# Shaping a nanobody to a DUF86 protein

A small serine on one of the target's helices lies at the heart of this site, with the nanobody's CDR1 and CDR2 loops gathered around it. The target is a DUF86 domain-containing protein from Lentisphaerota, possibly just one domain of it.

Target sequence: MNRDLDRIDHMLLSIEKILTITAVPYDEFMKSFEKQDAASLNFAILGEAAGRLSDEFRAGHPEIPWSSMIGMRNVLIHDYIKTDYRFIWEAAKKNLPSLKTELLKIRKSLS

Starting nanobody: QVQLQESGGGLVQPGGSLRLSCAASGTIDPDSLLGWYRQAPGKERELVASISTWFGPYYAESVEGRFTISRDNVKNTLYLQMNSLKPEDTAMYYCRDHFRMSWGQGTQVTVSS

Co-folded model of the target and the binder:
């Protein structure tokens, strides 16, 4: 089994979940602890999968912001820092569509 | 391990300006999510601003329009330009490299007349 392909598939699934969760008005997201928690979990899963890819794989795909995704996962697992859900929302709306597009290209190249 | 050191804090009057610096002992990943946090006595540490190539600059609502985050990859330094300072901005300010999970020791900013 190609572990890199498996990691890319996990990332794509998490992105789809976040995009679905955030397909509501901003005010609805900000009032819903359930959507906030679900989006945060899936951002953490996204960053975890990115972190499990090999250094060589990540170096081969510099168009992907690997360190930012891993950093997002690290932000979300710290107990002493209040999660900023406006930041979560903005990352989802502004950044995930293009990331999905780039990951789909990478996935196609692996299959 | 990258070590982080904040500087540039101090005592300033309301309406004044300060520029905080966060120097790194080694190369910071260009895509790292970097941030400035602050903690006032008796309060939780809170995000002030963050920056990465992917997320761009982000600011907490309380500082938007007054603070500017920037980085200099050649000097491995993160900056926070703080303008129009208010007493509510009084806190210990920390920088963080979220990829390496590094914190600095903090620099005190005190805004009072």
């Amino acid at each position: 089994m190609n572990r890199d392909l498996d990691r890319i598939d996990h990332m794509l699934l998490s992105i789809e979940k976040i995009l679905t969760i955030t397909a509501v008005p901003y005010d609805e997201f900000m009032k819903s602890f359930e959507k906030q928690d679900a989006a945060s979990l899936n951002f953490a899963i996204l960053g975890e999968a990115a972190g499990r890819l090999s250094d060589e794989f990540r170096a081969g795909h510099p168009e992907i912001p690997w360190s930012s995704m891993i950093g997002m996962r690290n932000v979300l697992i710290h107990d002493y820092i209040k999660t900023d859900y406006r930041f979560i929302w903005e990352a989802a709306k502004k950044n995930l569509p293009s990331l999905k597009t780039e990951l789909l290209k990478i996935r196609k190249s692996l299959s | 391990q990258v070590q982080l050191q904040e500087s540039g804090g101090g005592l300033v009057q309301p309406g004044g300006s300060l520029r905080l610096s966060c120097a790194a002992s080694g190369t910071i990943d260009p895509d790292s999510l970097l941030g400035w946090y602050r903690q006032a006595p008796g309060k939780e540490r809170e995000l002030v601003a963050s920056i990465s190539t992917w997320f761009g600059p982000y600011y907490a609502e309380s500082v938007e329009g007054r603070f500017t985050i920037s980085r200099d990859n050649v000097k491995n330094t993160l900056y926070l330009q703080m303008n129009s300072l208010k007493p509510e901005d009084t806190a210990m300010y920390y920088c963080r490299d979220h990829f390496r999970m590094s914190w600095g020791q903090g620099t005190q900013v005190t805004v009072s007349s």

Every structure and outcome here comes from computation, and no affinity has been measured. Residues are numbered sequentially along each chain, without an antibody numbering scheme. Each round makes one replacement in the parent, the best design so far.

## The edges of the site

Round 1. In CDR2, the binder's Tyr58 hydrogen-bonds to the target's Asp84 and Arg86 and rests against both, along with Phe87 and Glu90. Does Tyr58→His send predicted binding up, down or leave it flat?

Result: Up, and His58 is carried forward. It keeps the Asp84 bond and packs against Asp84 and Phe87. The binder's Glu61 gains a salt bridge to Arg86, while its Trp54 and Trp103 lose some packing. The smaller ring may leave Arg86 freer to pair with an acid.

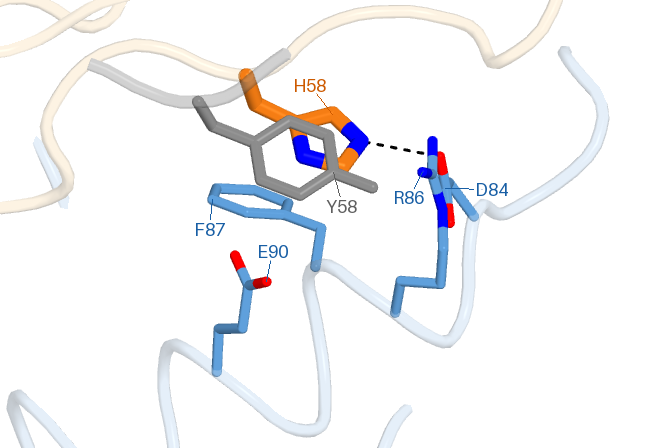
Tyr58→His beside the target's Asp84, Arg86, Phe87 and Glu90, with the old side chain gray, the new one orange and target residues blue. Each close-up shows one of several predicted models, with close polar atoms joined by dashes; the description keeps to bonds found in a majority of the models.

Round 2. The binder's Pro30, in CDR1, has no consistent contact with the target. Would Pro30→Lys be expected to bind better or worse than the parent?

Result: Better, so Lys30 joins the parent. It hydrogen-bonds to the backbone of the target's Pro62, and the backbones of the binder's Asp31 and Ser32 gain bonds to the target's Ser67. Removing proline's rigid ring may let the loop settle closer.

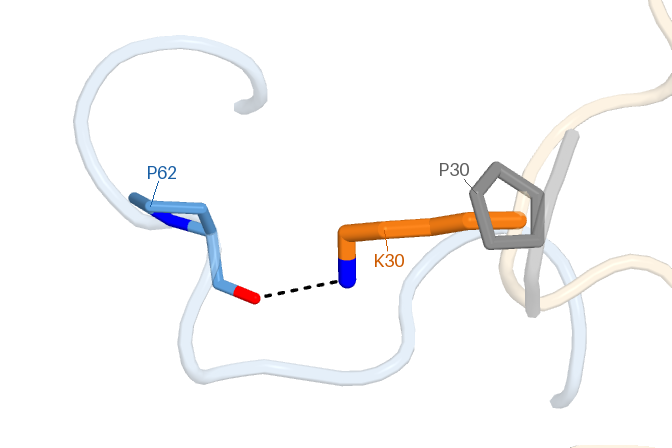
Pro30→Lys near the target's Pro62.

## CDR1 and CDR2 against the helices

Round 3. The binder's Phe55, in CDR2, nestles among the target's Ser68, Met72, Phe87 and Ala91. Is Phe55→Tyr a predicted upgrade?

Result: No, it is a downgrade. Tyrosine touches the same residues, so the contacts alone give no explanation. Its hydroxyl may be a poor guest in this largely nonpolar pocket.

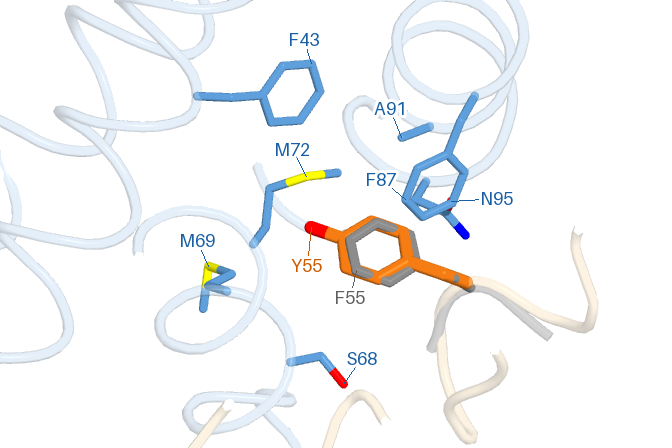
Phe55→Tyr among target residues including Ser68, Met72, Phe87 and Ala91.

Round 4. In the current parent, Leu33 of CDR1 lies against the target's Gly71 and Met72. Does modelled binding get worse or better with Leu33→Phe?

Result: Worse, most likely. The ring keeps both contacts and also reaches the target's Val75 and Phe87. Touching more need not mean fitting better, and the rigid ring may crowd the helix.

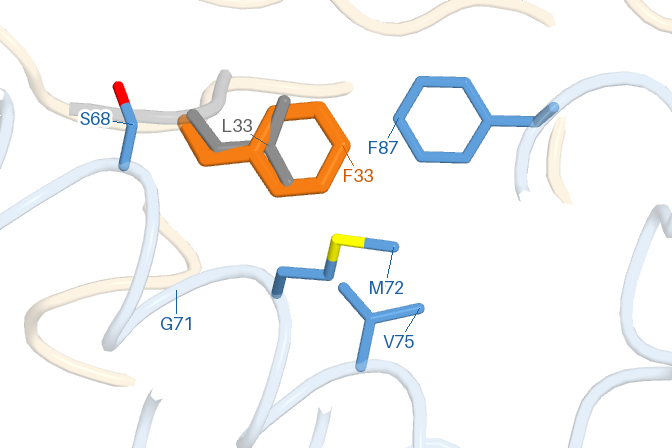
Leu33→Phe facing the target's Gly71, Met72, Val75 and Phe87.

Round 5. The binder's Asp31 leans on the target's Pro65 and uses its backbone to hydrogen-bond with Ser67 and Ser68. What is the computed verdict on Asp31→His?

Result: Indifferent, and Asp31 stays. Histidine preserves these contacts and bonds to the backbone of the target's Pro62, but the binder's Lys30 loses its own bond there. The exchange appears to cancel out.

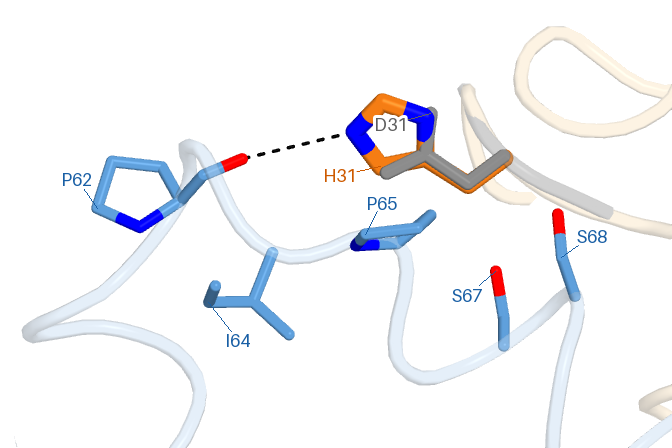
Asp31→His alongside the target's Pro62, Pro65, Ser67 and Ser68.

## CDR3 and the CDR2 tryptophan

Round 6. The binder's Met101, in CDR3, rests on the target's Asn74 and His78. With Met101→Leu, is predicted binding up, down or flat?

Result: Flat, so the parent is unchanged. The shorter leucine still meets Asn74 but no longer His78, which suggests that the His78 contact contributes little.

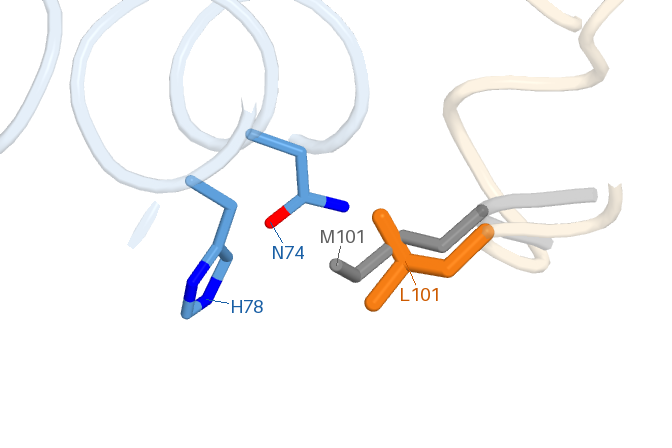
Met101→Leu next to the target's Asn74 and His78.

Round 7. The binder's Trp54 spreads across the target's Pro65, Ser68, Met69, Asn95, Leu96 and Leu99, and its backbone hydrogen-bonds to Asn95. Should Trp54→Asn bind better or worse than the parent in the model?

Result: Far worse. The variant cannot be placed on the target with confidence. A small polar amide probably cannot stand in for the broad indole ring that covers this mostly hydrophobic patch.

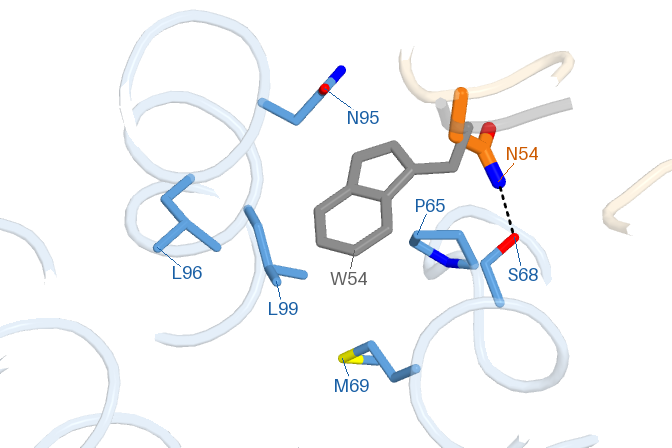
Trp54→Asn with the target's Pro65, Ser68, Met69, Asn95, Leu96 and Leu99.

Round 8. In CDR3, the binder's His98 sits over the target's Gly71 and Val75, with a backbone hydrogen bond to Asn74. Is His98→Met expected to improve on the parent?

Result: Yes, it is an upgrade, and Met98 is kept. The same contacts remain, while the binder's Phe99 gains a backbone bond to Asn74 and its His58 now touches the target's Arg86. A flexible, nonpolar chain plausibly suits the glycine and valine surface better than a polar ring.

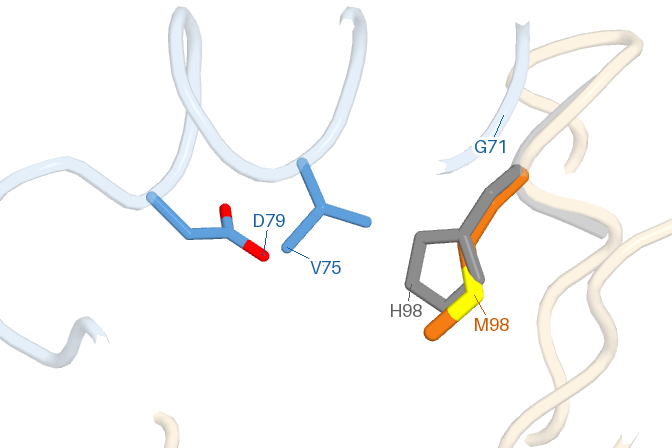
His98→Met near the target's Gly71, Val75 and Asp79.

Round 9. The binder's Arg96, at the base of CDR3, forms a salt bridge with the target's Asp79. Does Arg96→Trp make predicted binding worse or better?

Result: Much worse, with no reliable binding pose. Tryptophan removes the charge that partners Asp79 and adds a bulky ring, and either could be responsible.

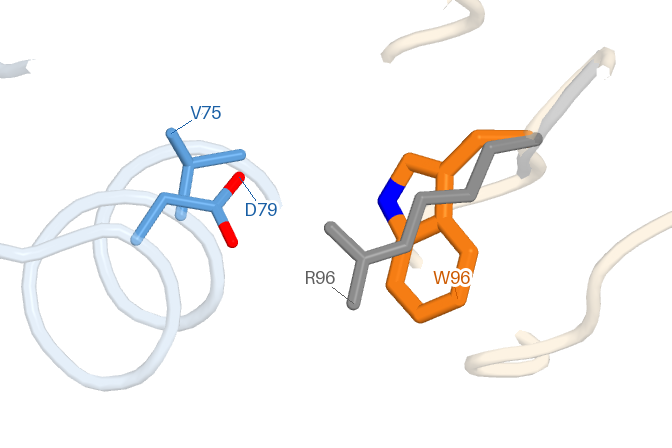
Arg96→Trp laid onto the parent's pose, by the target's Val75 and Asp79.

## CDR2 and the CDR3 phenylalanine

Round 10. The binder's Ser52, in CDR2, hydrogen-bonds to the target's Ser68, the serine at the heart of the site. What is the predicted verdict on Ser52→His?

Result: Strongly unfavorable, and the model finds no convincing complex. Histidine can form hydrogen bonds too, but its ring is probably too large for a spot where the chains approach so closely.

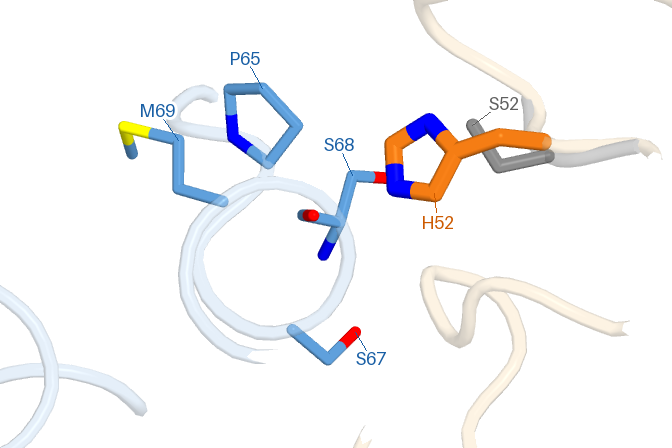
Ser52→His overlaid on the parent's pose, with the target's Pro65, Ser67, Ser68 and Met69.

Round 11. The binder's His58 now hydrogen-bonds to the target's Asp84 and packs against Asp84, Arg86 and Phe87. Does His58→Asn move computed binding up, down or nowhere?

Result: Down. Asparagine touches only Phe87, and the Asp84 bond is gone. Histidine seems a useful middle size, reaching Asp84 where asparagine falls short while taking less room than tyrosine.

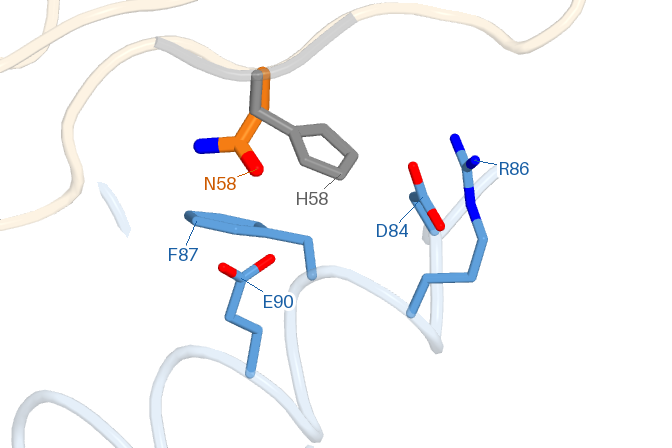
His58→Asn beside the target's Asp84, Arg86, Phe87 and Glu90.

Round 12. The binder's Tyr59 meets the target only through a backbone hydrogen bond to Arg86. Would Tyr59→Arg be predicted to bind better or worse than the parent?

Result: Neither; about the same, and Tyr59 stays. The backbone bond survives, though the binder's His58 slips off Arg86. The side chain probably matters little because it makes no contact with the target.

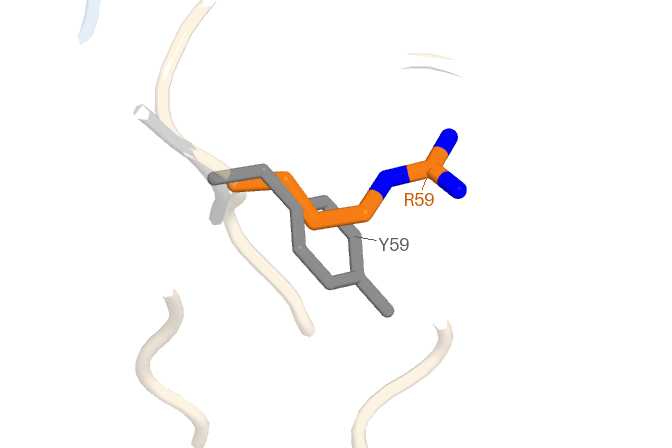
Tyr59→Arg, with no target residue close enough to be drawn.

Round 13. The binder's Phe99, in CDR3, lies on the target's Ser67 and Ile70, and its backbone bonds to Asn74. Is Phe99→Tyr an upgrade for modelled binding?

Result: No, it is a sideways move, and Phe99 remains. The contacts are unchanged. Unlike position 55, this spot seems to have room for a hydroxyl, perhaps toward solvent.

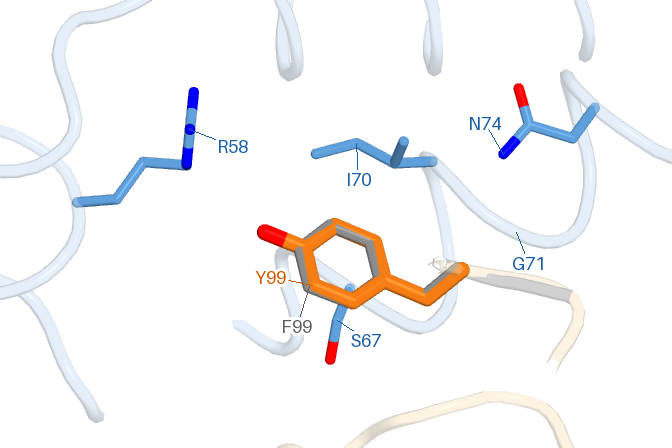
Phe99→Tyr near the target's Arg58, Ser67, Ile70, Gly71 and Asn74.

Round 14. The parent still has Ser52, hydrogen-bonded to the target's Ser68. Is binding expected to get worse or better with Ser52→Thr?

Result: Worse, most likely. The hydrogen bond holds, but the binder's Phe55 loses touch with Ser68, and its His58 with the target's Arg86. Even an extra methyl group may be enough to nudge CDR2 out of place.

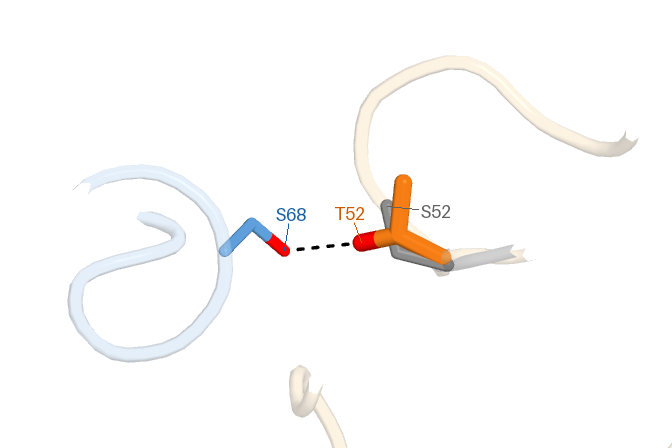
Ser52→Thr opposite the target's Ser68.

Round 15. The binder's Phe55 still fills the pocket lined by the target's Ser68, Met72, Phe87 and Ala91. What verdict does the prediction give on Phe55→Trp?

Result: Unfavorable, with weaker binding expected. Tryptophan keeps those neighbors, adds the target's Phe43, Met69 and Asn95, and hydrogen-bonds to the Ser68 backbone, while the binder's His58 loses its Arg86 contact. Since tyrosine also falls behind, the pocket appears sized for a plain phenyl ring.

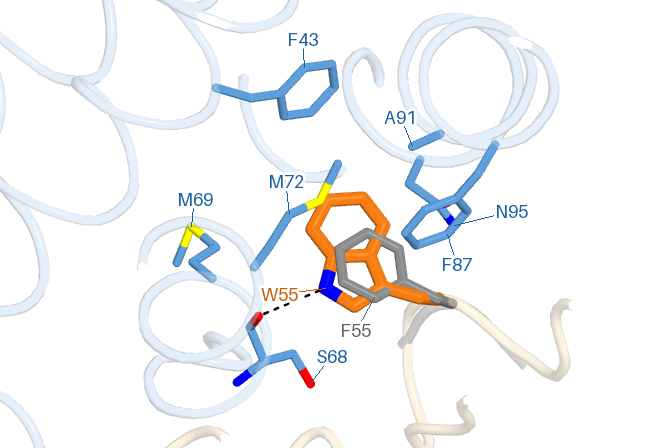
Phe55→Trp among the target's Phe43, Ser68, Met69, Met72, Phe87, Ala91 and Asn95.

## Around the target's Ser68

Round 16. The binder's Asp31 packs against the target's Pro65, and its backbone bonds to Ser67 and Ser68. Is predicted binding up, down or flat with Asp31→Val?

Result: Sharply down, with no trustworthy pose. Lost charge is an unlikely cause, since histidine is tolerated. Valine branches right beside the backbone, which may disturb the loop shape those hydrogen bonds need.

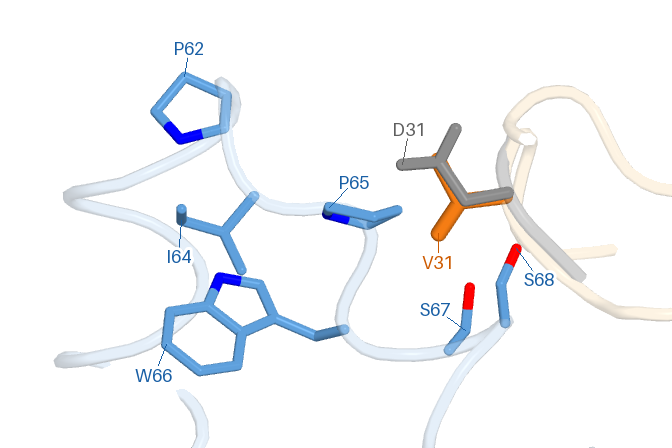
Asp31→Val superimposed on the parent's pose, near the target's Pro65, Trp66, Ser67 and Ser68.

Round 17. The parent's Asp31 again starts against the target's Pro65, Ser67 and Ser68. Would Asp31→Tyr bind better or worse, by prediction?

Result: Neither, so Asp31 is retained. Tyrosine keeps the packing and the backbone bonds. The binder's Leu33 gains contact with the target's Met72, while its Lys30 lets go of the target's Pro62. Like aspartate and histidine, tyrosine branches farther from the backbone than valine, so shape there seems to matter more than overall size.

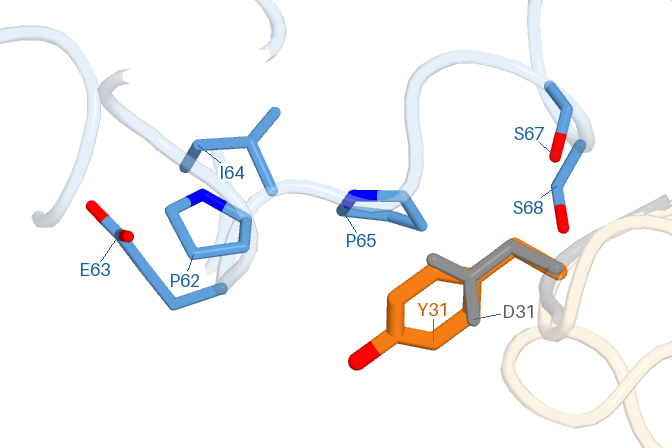
Asp31→Tyr alongside the target's Pro62, Pro65, Ser67 and Ser68.

Round 18. The hydroxyl of the binder's Ser52 pairs with the target's Ser68. Is Ser52→Gly a predicted upgrade over the parent?

Result: No, it is a large downgrade, and no confident complex emerges. Glycine has no hydroxyl to offer and may also loosen the loop. Together with histidine and threonine, it suggests that this position needs both a hydrogen-bonding group and very little bulk.

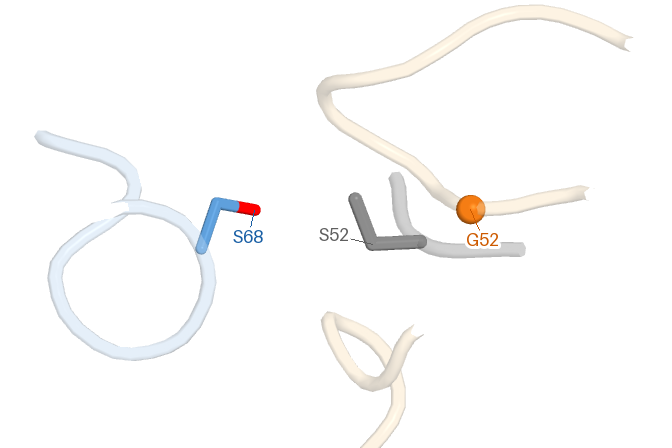
Ser52→Gly opposite the target's Ser68.

## The design and its target

The best design overall carries Tyr58→His, Pro30→Lys and His98→Met. It is predicted to bind far better than the starting nanobody, with a confidently modelled interface.

Final sequence: QVQLQESGGGLVQPGGSLRLSCAASGTIDKDSLLGWYRQAPGKERELVASISTWFGPHYAESVEGRFTISRDNVKNTLYLQMNSLKPEDTAMYYCRDMFRMSWGQGTQVTVSS

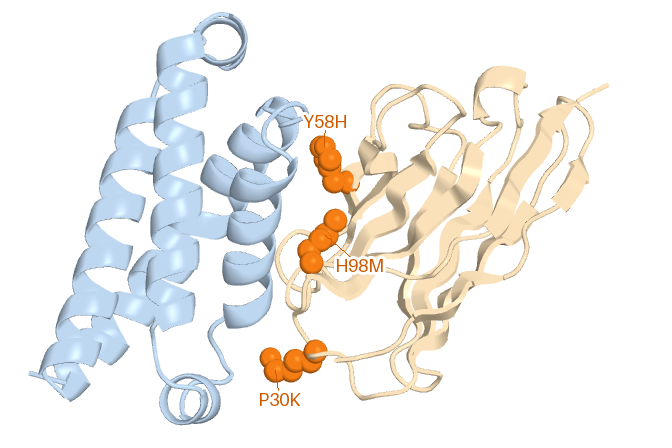
The whole final complex, with the target pale blue, the binder pale orange and the side chains that differ from the start as orange spheres.

The predictions favor a closely fitted CDR2: serine at binder position 52 to bond with the target's Ser68, tryptophan at 54 over the patch around Pro65, Met69 and Leu99, and phenylalanine at 55 against Met72, Phe87 and Ala91. Histidine at 58 reaches the target's Asp84, while the binder's Glu61 and Glu64 pair with Arg86.

In CDR1, they favor lysine over proline at 30, leucine over phenylalanine at 33, and a residue at 31 that preserves the backbone bonds to the target's Ser67 and Ser68. In CDR3, they favor arginine at 96 opposite the target's Asp79 and methionine at 98 over Gly71 and Val75. Binder positions 59, 99 and 101 tolerate the replacements tried.

The changes to avoid, by these predictions, are extra bulk at 33, 52 or 55, valine at 31, asparagine at 54 or 58, and loss of the Ser52 hydroxyl or the Arg96 side chain. In the models, this target rewards side chains that fit the space over those that simply touch more of it.